# Side-chain replacements in a minibinder for a Ruminococcus thioredoxin

## The starting design

The starting design is a helical minibinder of 84 residues, modelled against a thioredoxin family protein from Ruminococcus. All structures and binding outcomes described here come from computation, not measurement.

Target sequence: MLLLPVIEIRGNSKEIFNNKDLYIVDFYASWCNPCKILLPTIEEVGRKENITIYKCNIDDNTELTKNFHIMSVPTLVFVKDGQEMKRLSGVHSKDEILTEYYSLRDSEL

Starting binder sequence: MSKEEKARRVAREALKLVQEASDPEVGISREEIRRRAVAIFDEVGASEEDRRNLLRQLDEMLEDGNHQIGLGWLYRLEDIIENQ

This is the structural model for those sequences.
Amino acid sequence: MLLLPVIEIRGNSKEIFNNKDLYIVDFYASWCNPCKILLPTIEEVGRKENITIYKCNIDDNTELTKNFHIMSVPTLVFVKDGQEMKRLSGVHSKDEILTEYYSLRDSEL
Amino acid sequence: MSKEEKARRVAREALKLVQEASDPEVGISREEIRRRAVAIFDEVGASEEDRRNLLRQLDEMLEDGNHQIGLGWLYRLEDIIENQ
Repeated sequence: MLLLPVIEIRGNSKEIFNNKDLYIVDFYASWCNPCKILLPTIEEVGRKENITIYKCNIDDNTELTKNFHIMSVPTLVFVKDGQEMKRLSGVHSKDEILTEYYSLRDSEL
Repeated sequence: MSKEEKARRVAREALKLVQEASDPEVGISREEIRRRAVAIFDEVGASEEDRRNLLRQLDEMLEDGNHQIGLGWLYRLEDIIENQ
């Protein structure tokens, strides 16, 4: 049985920084309508591309949200080796998200 | 009302306004959104400069609401209350 690649973060967990691979943090809020619009895309990207995506509800992870200086929701933060590499604010298509992800994965070429 | 209780109530009012303003099924008019925003500003005692900036941010948020929801005016309202 495979681990689900879309993982909800709880309680300002710092364990995401132990992950040295390239991953995405999706900062969202339950009251955020564009976040609801983005959700199916996030689940498709995670499941079909087997990309690790941490879901971070800003109301449940206030310290993480402030530490990343999140100024709008949804915001996708691309993290590699524990460092923020790029962020996308707002609703984006699957193709836009994948373009950024694979560009960052391949940037060591 | 304690400072903390006031902050929580204002935060709930602000969040409810954002949710309704961004939900096409609610259909709230721009005039009603503005009236509710001004009522919040009155309650927290926002300065004239803050009112101008917060209204601008609200307008930007509403025009961009299918794409993203800005958090700046919620953060600023929280700050105003804490410094009362």

The binder sits mainly on the target's loops. From its first helix, Leu15, Val18 and Gln19 rest against target Trp31. At the end of its third helix, His67 lies against target Gly90 and Val91 and hydrogen bonds to the backbone of Ser89 and Val91. In the following binder loop, Gln68 hydrogen bonds to target Ser72, while Ile69 meets target Trp31 and Pro34 and pairs its backbone with that of Val73.

In the binder's fourth helix, Leu71 nestles among target Trp31, Ile58, Ile70, Met71, Ser72 and Val73, making a backbone hydrogen bond with Met71. Binder Tyr75 leans on target Met71 and hydrogen bonds to the backbone of Ile70.

Each step makes replacements in the binder and is compared with the current lead, the best design up to that point.

## Step 1: leucine 15 to glutamine and glycine 72 to valine

This pair is predicted to diminish binding greatly, and the starting design remains the lead. Binder Leu15 offers a nonpolar surface to target Trp31, while binder Gly72 only grazes target Met71. The variant has no reliable bound structure. A polar amide may suit the tryptophan ring less well, or valine may crowd a space that glycine leaves open, but the two effects cannot be separated.

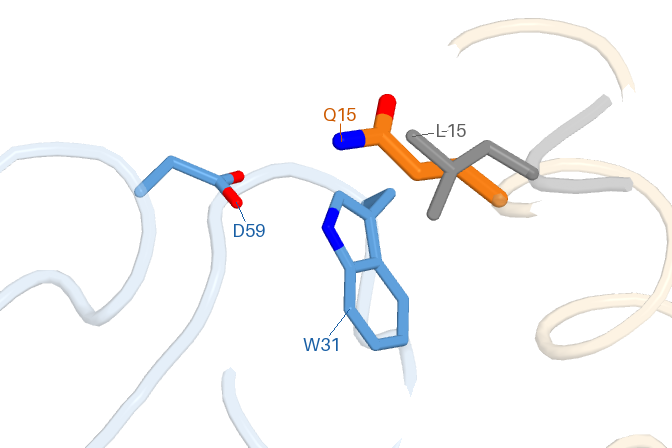
Leucine 15 to glutamine near target Trp31 and Asp59, with the old side chain in gray, the new one in orange and target residues in blue. The close-ups each come from a single predicted structure, whose polar contacts are dashed; the text follows the consensus of the predictions, so the two can differ.

## Step 2: glutamine 68 to phenylalanine

The variant ranks lower and is set aside. Binder Gln68 lies against target Ser72 and hydrogen bonds to it, whereas phenylalanine only brushes Pro34, Ser72, Val73, Pro74 and Gly90. The ring apparently gives up a polar interaction without finding a snug fit in return. A new hydrogen bond from binder Gln19 to the backbone of target Trp31 does not make up the difference.

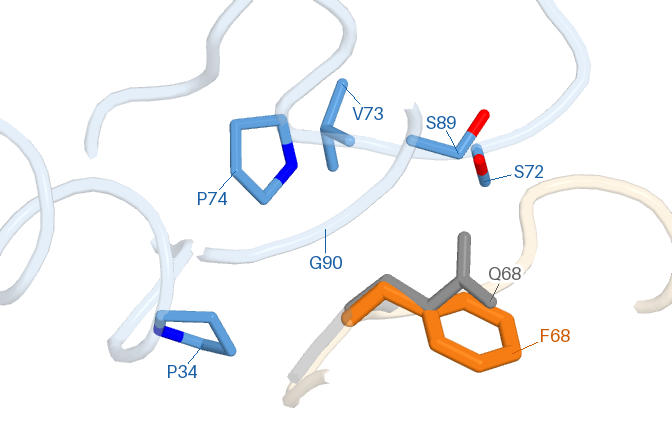
Glutamine 68 to phenylalanine among target Pro34, Ser72, Val73, Pro74, Ser89 and Gly90.

## Step 3: serine 22 to glycine

Predicted binding is essentially unchanged, so serine stays. Ser22, in the binder's first helix, makes only glancing contact with target Asn33, and glycine is similarly loose against Trp31 and Asn33. In this design the hydroxyl seems to contribute little.

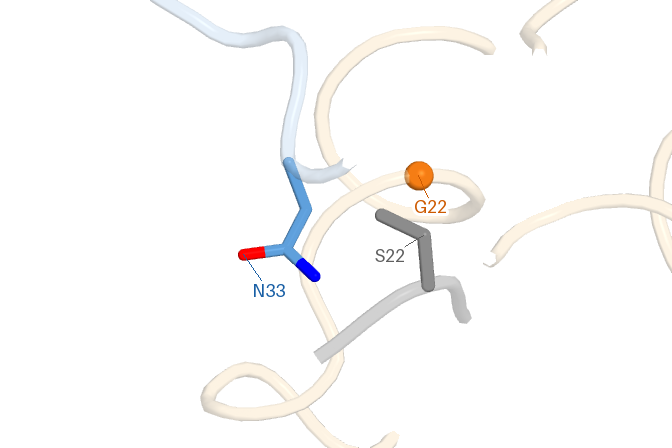
Serine 22 to glycine beside target Asn33.

## Step 4: serine 22 to histidine and leucine 71 to threonine

Together these score far below the current lead and are dropped. With no dependable pose, the explanation rests on the original contacts. Threonine is shorter and more polar than binder Leu71 and would probably underfill the largely nonpolar pocket around target Ile58 and Val73. Histidine also adds bulk near target Asn33, so either replacement could be responsible.

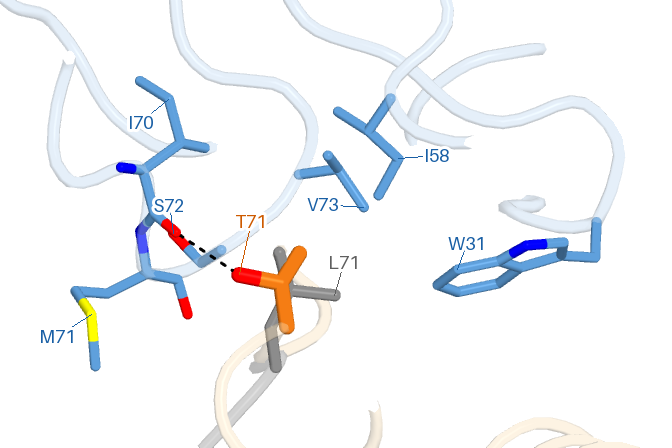
Leucine 71 to threonine with target Trp31, Ile58, Ile70, Met71, Ser72 and Val73.

## Step 5: glycine 65 to arginine

Arginine is predicted to boost binding, and this variant becomes the current lead. Both old and new residues barely reach target Pro34, so contacts do not explain the gain. Position 65 lies in the binder's third helix, and arginine favors helical structure more than glycine does, which may steady the approach to His67.

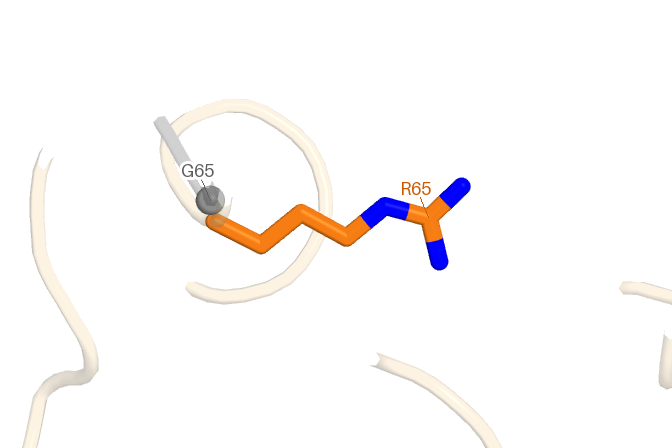
Close-up of glycine 65 to arginine, with no target residue near enough to be drawn.

## Step 6: aspartate 79 to glutamate

The design ranks level with the current lead, and the replacement is not kept. Neither residue at this position in the binder's fourth helix holds a contact with the target. Lengthening the side chain while preserving its charge appears to matter little here.

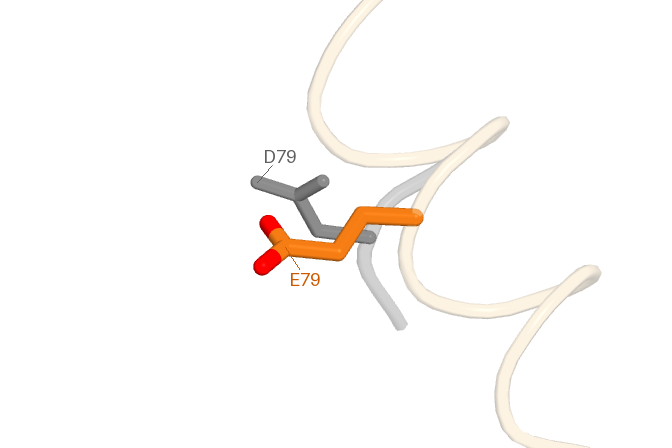
Close-up of aspartate 79 to glutamate, with no target residue within drawing range.

## Step 7: glycine 70 to aspartate

The variant scores about the same as the current lead, which stands. Binder position 70 lies in the loop between Ile69 and Leu71. Glycine and aspartate both skim target Met71 and Ser72, suggesting room for a small charged group, although it finds no firm partner.

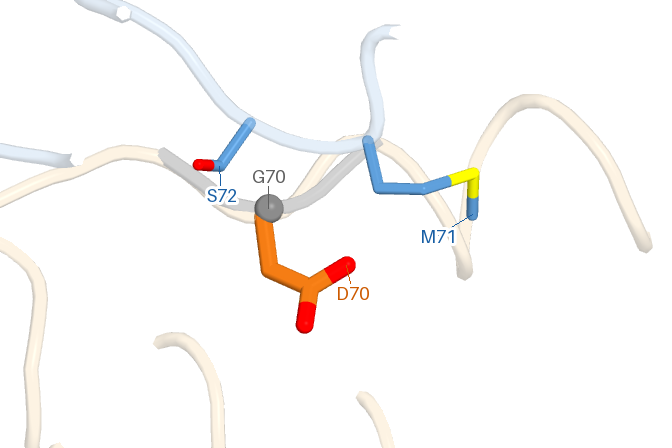
Glycine 70 to aspartate beside target Met71 and Ser72.

## Step 8: arginine 12 to lysine and glycine 70 to aspartate

This combination makes no appreciable difference to predicted binding and is not carried forward. Position 12, in the binder's first helix, stays positively charged and has no lasting target contact with either side chain. Binder Asp70 again sits lightly against target Met71 and Ser72.

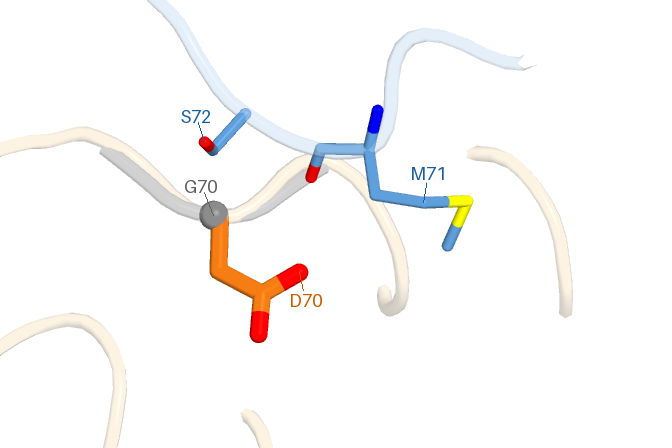
Glycine 70 to aspartate, from the variant that also carries Lys12, near target Met71 and Ser72.

## Step 9: alanine 21 to isoleucine and aspartate 64 to glutamine

The double variant is a better predicted binder and takes over as the current lead, retaining Arg65. Neither position engages the target steadily before or after, so any explanation is indirect. Isoleucine might improve packing around the binder's first helix, and glutamine is generally more comfortable than aspartate within a helix such as the third. Neither replacement can be credited alone.

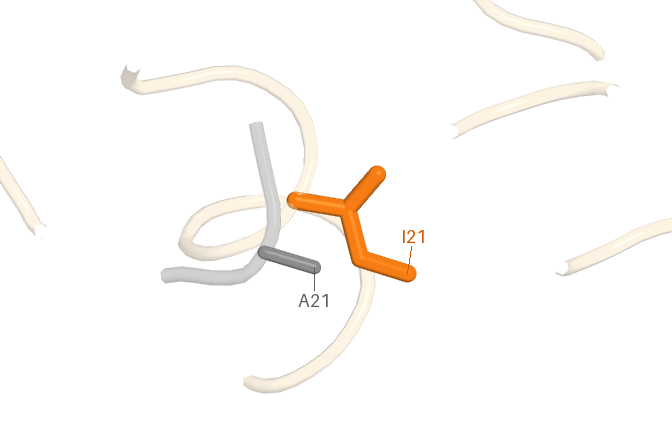
Close-up of alanine 21 to isoleucine, with no target residue close enough to appear.

## Step 10: glycine 70 to aspartate

In the design containing Ile21 and Gln64, this replacement ranks higher and joins the current lead. Its contacts are still just light touches on target Met71 and Ser72, and do not account for the improvement. Aspartate could restrain the binder's loop or help cap the start of the fourth helix. Because it is neutral in steps 7 and 8, the benefit may depend on the surrounding sequence or partly reflect variation between predictions.

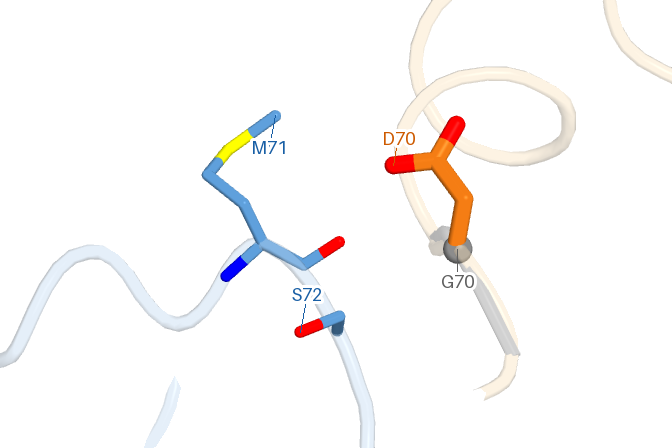
Glycine 70 to aspartate next to target Met71 and Ser72.

## Step 11: isoleucine 69 to alanine and leucine 71 to lysine

The pair is predicted to bind far worse and is discarded. In the current lead, binder Ile69 covers target Trp31 and Pro34, while binder Leu71 fits against target Ile58 and Ile70 through Val73, though no longer against Trp31. Alanine removes much of the first nonpolar surface, and lysine brings a charge to the second. Either could explain why no convincing pose emerges.

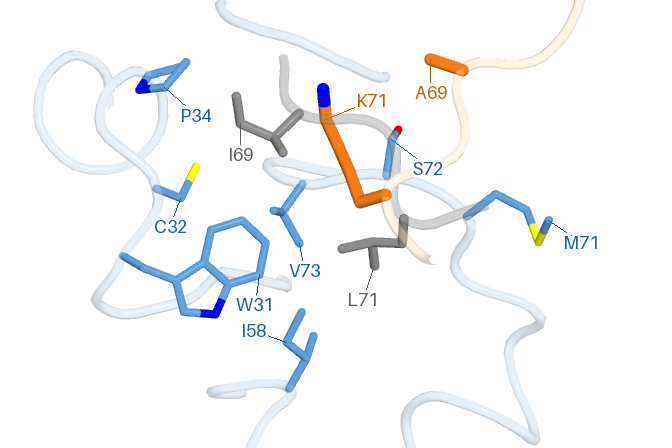
Leucine 71 to lysine and isoleucine 69 to alanine with target Trp31, Cys32, Pro34, Ile58, Met71, Ser72 and Val73.

## Step 12: histidine 67 to arginine and leucine 71 to serine

These replacements give a much poorer predicted binder, and neither is retained. The complex can no longer be modelled with confidence. Arginine may be too long to reproduce the hydrogen bonds from binder His67 to the backbone of target Ser89 and Val91, while serine would leave much of the leucine pocket empty. Their separate costs are unknown.

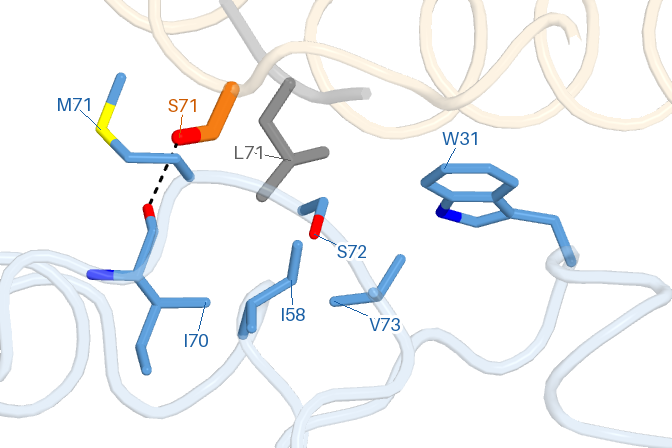
Leucine 71 to serine amid target Trp31, Ile58, Ile70, Met71, Ser72 and Val73.

## Step 13: leucine 71 to tyrosine

Tyrosine scores far below the current lead, so leucine stays. This single replacement is enough to leave the binder without a credible placement. The pocket by target Ile58 and Val73 probably selects for shape as well as nonpolar character, and a long, rigid ring tipped with a hydroxyl may not fit where a branched leucine does.

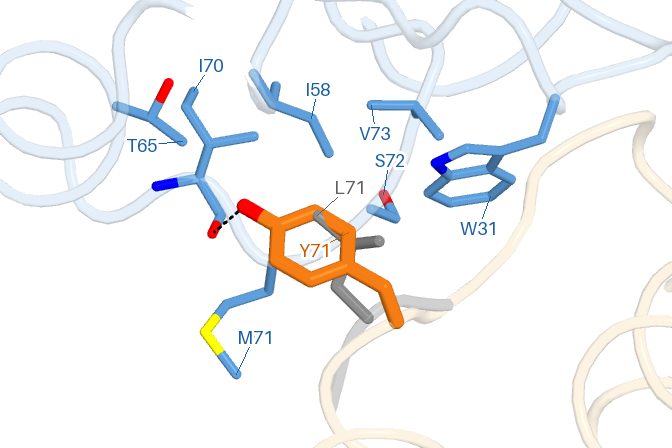
Leucine 71 to tyrosine with target Trp31, Ile58, Thr65, Ile70, Met71, Ser72 and Val73.

## Step 14: asparagine 66 to valine and isoleucine 69 to threonine

The variant ranks much lower and is not adopted. Binder Thr69 keeps the contact with target Trp31 and the backbone bond to Val73, but loses isoleucine's packing against Pro34. Val66, in the binder's third helix, brushes target Pro34, Ile37 and Val91 as asparagine does, but no longer Asn33. Binder Ser22 also loses a hydrogen bond that it makes in the current lead to the backbone of target Asn33. A looser fit around Asn33 and Pro34 is a plausible cause, to which both replacements may contribute.

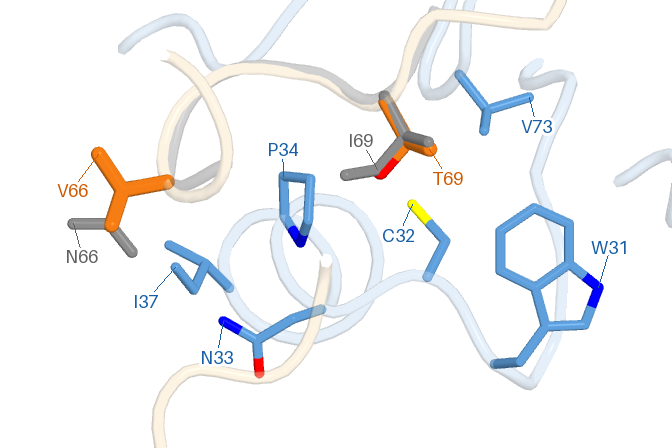
Isoleucine 69 to threonine and asparagine 66 to valine near target Trp31, Cys32, Asn33, Pro34, Ile37 and Val73.

## Step 15: aspartate 70 to phenylalanine

Phenylalanine is predicted to diminish binding sharply, and aspartate is retained. Although binder Asp70 only skims target Met71 and Ser72, the variant yields no trustworthy pose. Since glycine and aspartate are both accommodated, the likely difficulty is bulk, which could displace the neighboring binder residues Ile69 and Leu71.

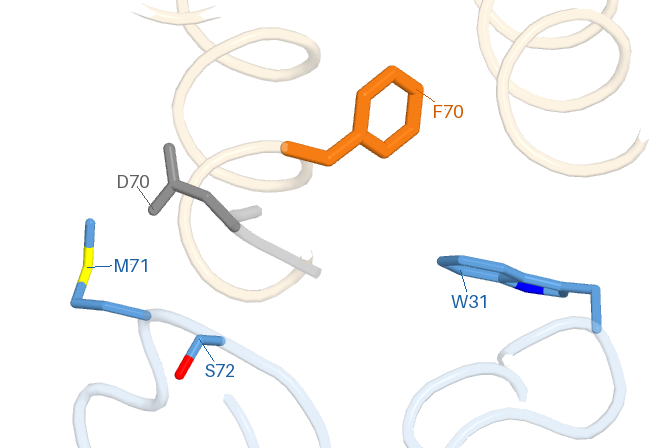
Aspartate 70 to phenylalanine, laid onto the earlier design's pose, with target Trp31, Met71 and Ser72.

## Step 16: aspartate 70 to leucine and leucine 71 to proline

This design is a far poorer predicted binder, leaving the current lead in place. Its position on the target is uncertain. Proline lacks a backbone amide hydrogen, so it may break the bond between binder residue 71 and target Met71, besides filling the pocket differently. Leucine at binder position 70 may add strain of its own.

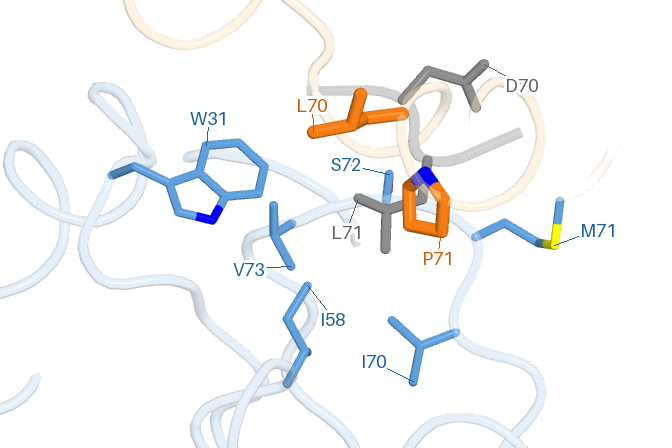
Leucine 71 to proline and aspartate 70 to leucine, laid onto the earlier design's pose, with target Trp31, Ile58, Ile70, Met71, Ser72 and Val73.

## Step 17: leucine 71 to asparagine

Asparagine is predicted to bind much worse and is not kept. Again no reliable complex results. Asparagine roughly resembles leucine in outline, but its amide needs hydrogen bond partners that the side chains of target Ile58, Ile70 and Val73 cannot supply. Alongside the tyrosine result, this suggests that both polarity and shape matter here.

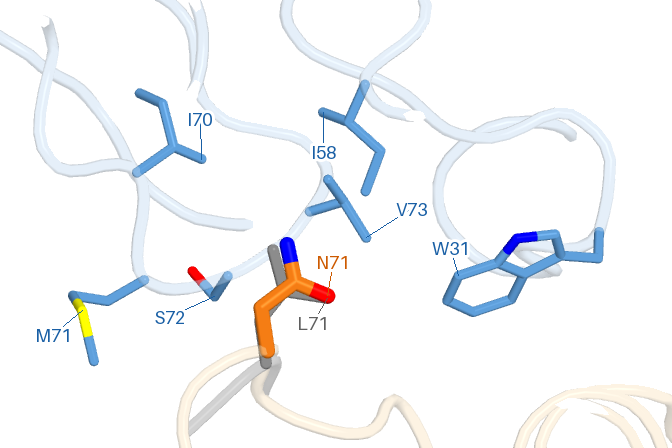
Leucine 71 to asparagine, laid onto the earlier design's pose, with target Trp31, Ile58, Ile70, Met71, Ser72 and Val73.

## Step 18: serine 22 to leucine

The variant scores far below the current lead and is dropped. Binder Ser22 now hydrogen bonds to the backbone of target Trp31 and Asn33, whereas the leucine variant has no well-defined pose. Leucine cannot make those side-chain bonds and needs more room. Glycine is tolerated in step 3, before the bonds appear, so crowding may matter as much as the missing hydroxyl.

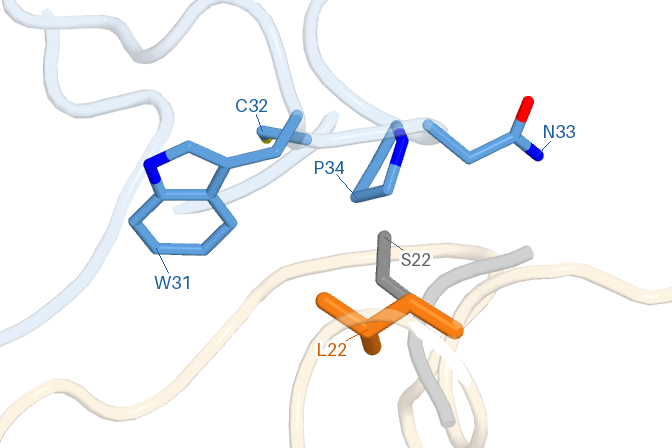
Serine 22 to leucine beside target Trp31, Cys32, Asn33 and Pro34.

## The final design

The best design is the one from step 10, carrying alanine 21 to isoleucine, aspartate 64 to glutamine, glycine 65 to arginine and glycine 70 to aspartate.

Final binder sequence: MSKEEKARRVAREALKLVQEISDPEVGISREEIRRRAVAIFDEVGASEEDRRNLLRQLDEMLEQRNHQIDLGWLYRLEDIIENQ

It ranks far higher than the starting design, and its interface is predicted with confidence. None of the new side chains grips the target, which suggests that they act by supporting the binder's shape. Most of the original contacts persist, joined by the Ser22 hydrogen bonds and by binder Pro24 resting on target Asn33.

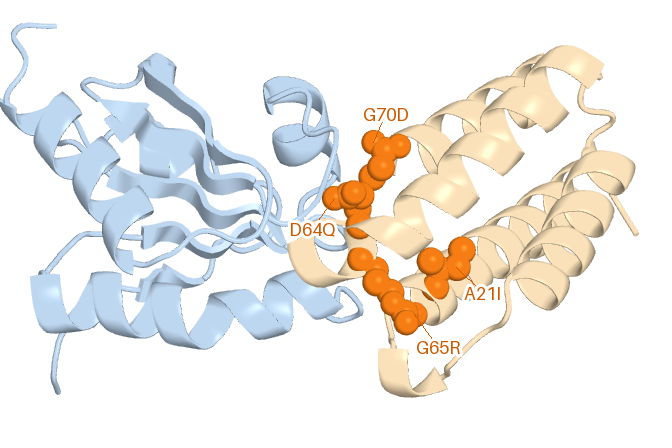
The whole final complex, with the target in pale blue, the binder in pale orange and side chains that differ from the start as orange spheres.

## What this target wants from a binder

The predictions favor leucine at binder position 71, filling the pocket by target Ile58 and Ile70 through Val73. Tyrosine and asparagine each fare badly there, as does every paired change that removes the leucine. A branched nonpolar residue such as binder Ile69 appears suited to target Trp31 and Pro34, with binder Leu15, Val18 and Gln19 also covering the tryptophan. The evidence for positions 15 and 69, however, comes only from paired replacements.

Around this nonpolar center, the favored designs keep backbone pairing with target Met71, Val73 and Val91, together with side-chain hydrogen bonds from binder His67, Gln68 and Tyr75. Binder position 68 does better with glutamine than with phenylalanine. Positions 22 and 70 favor small residues, serine and aspartate in the best design, and bulky nonpolar groups are best avoided at both. The predicted gains come from leaving the main contact residues intact and adjusting the helices and loop that carry them.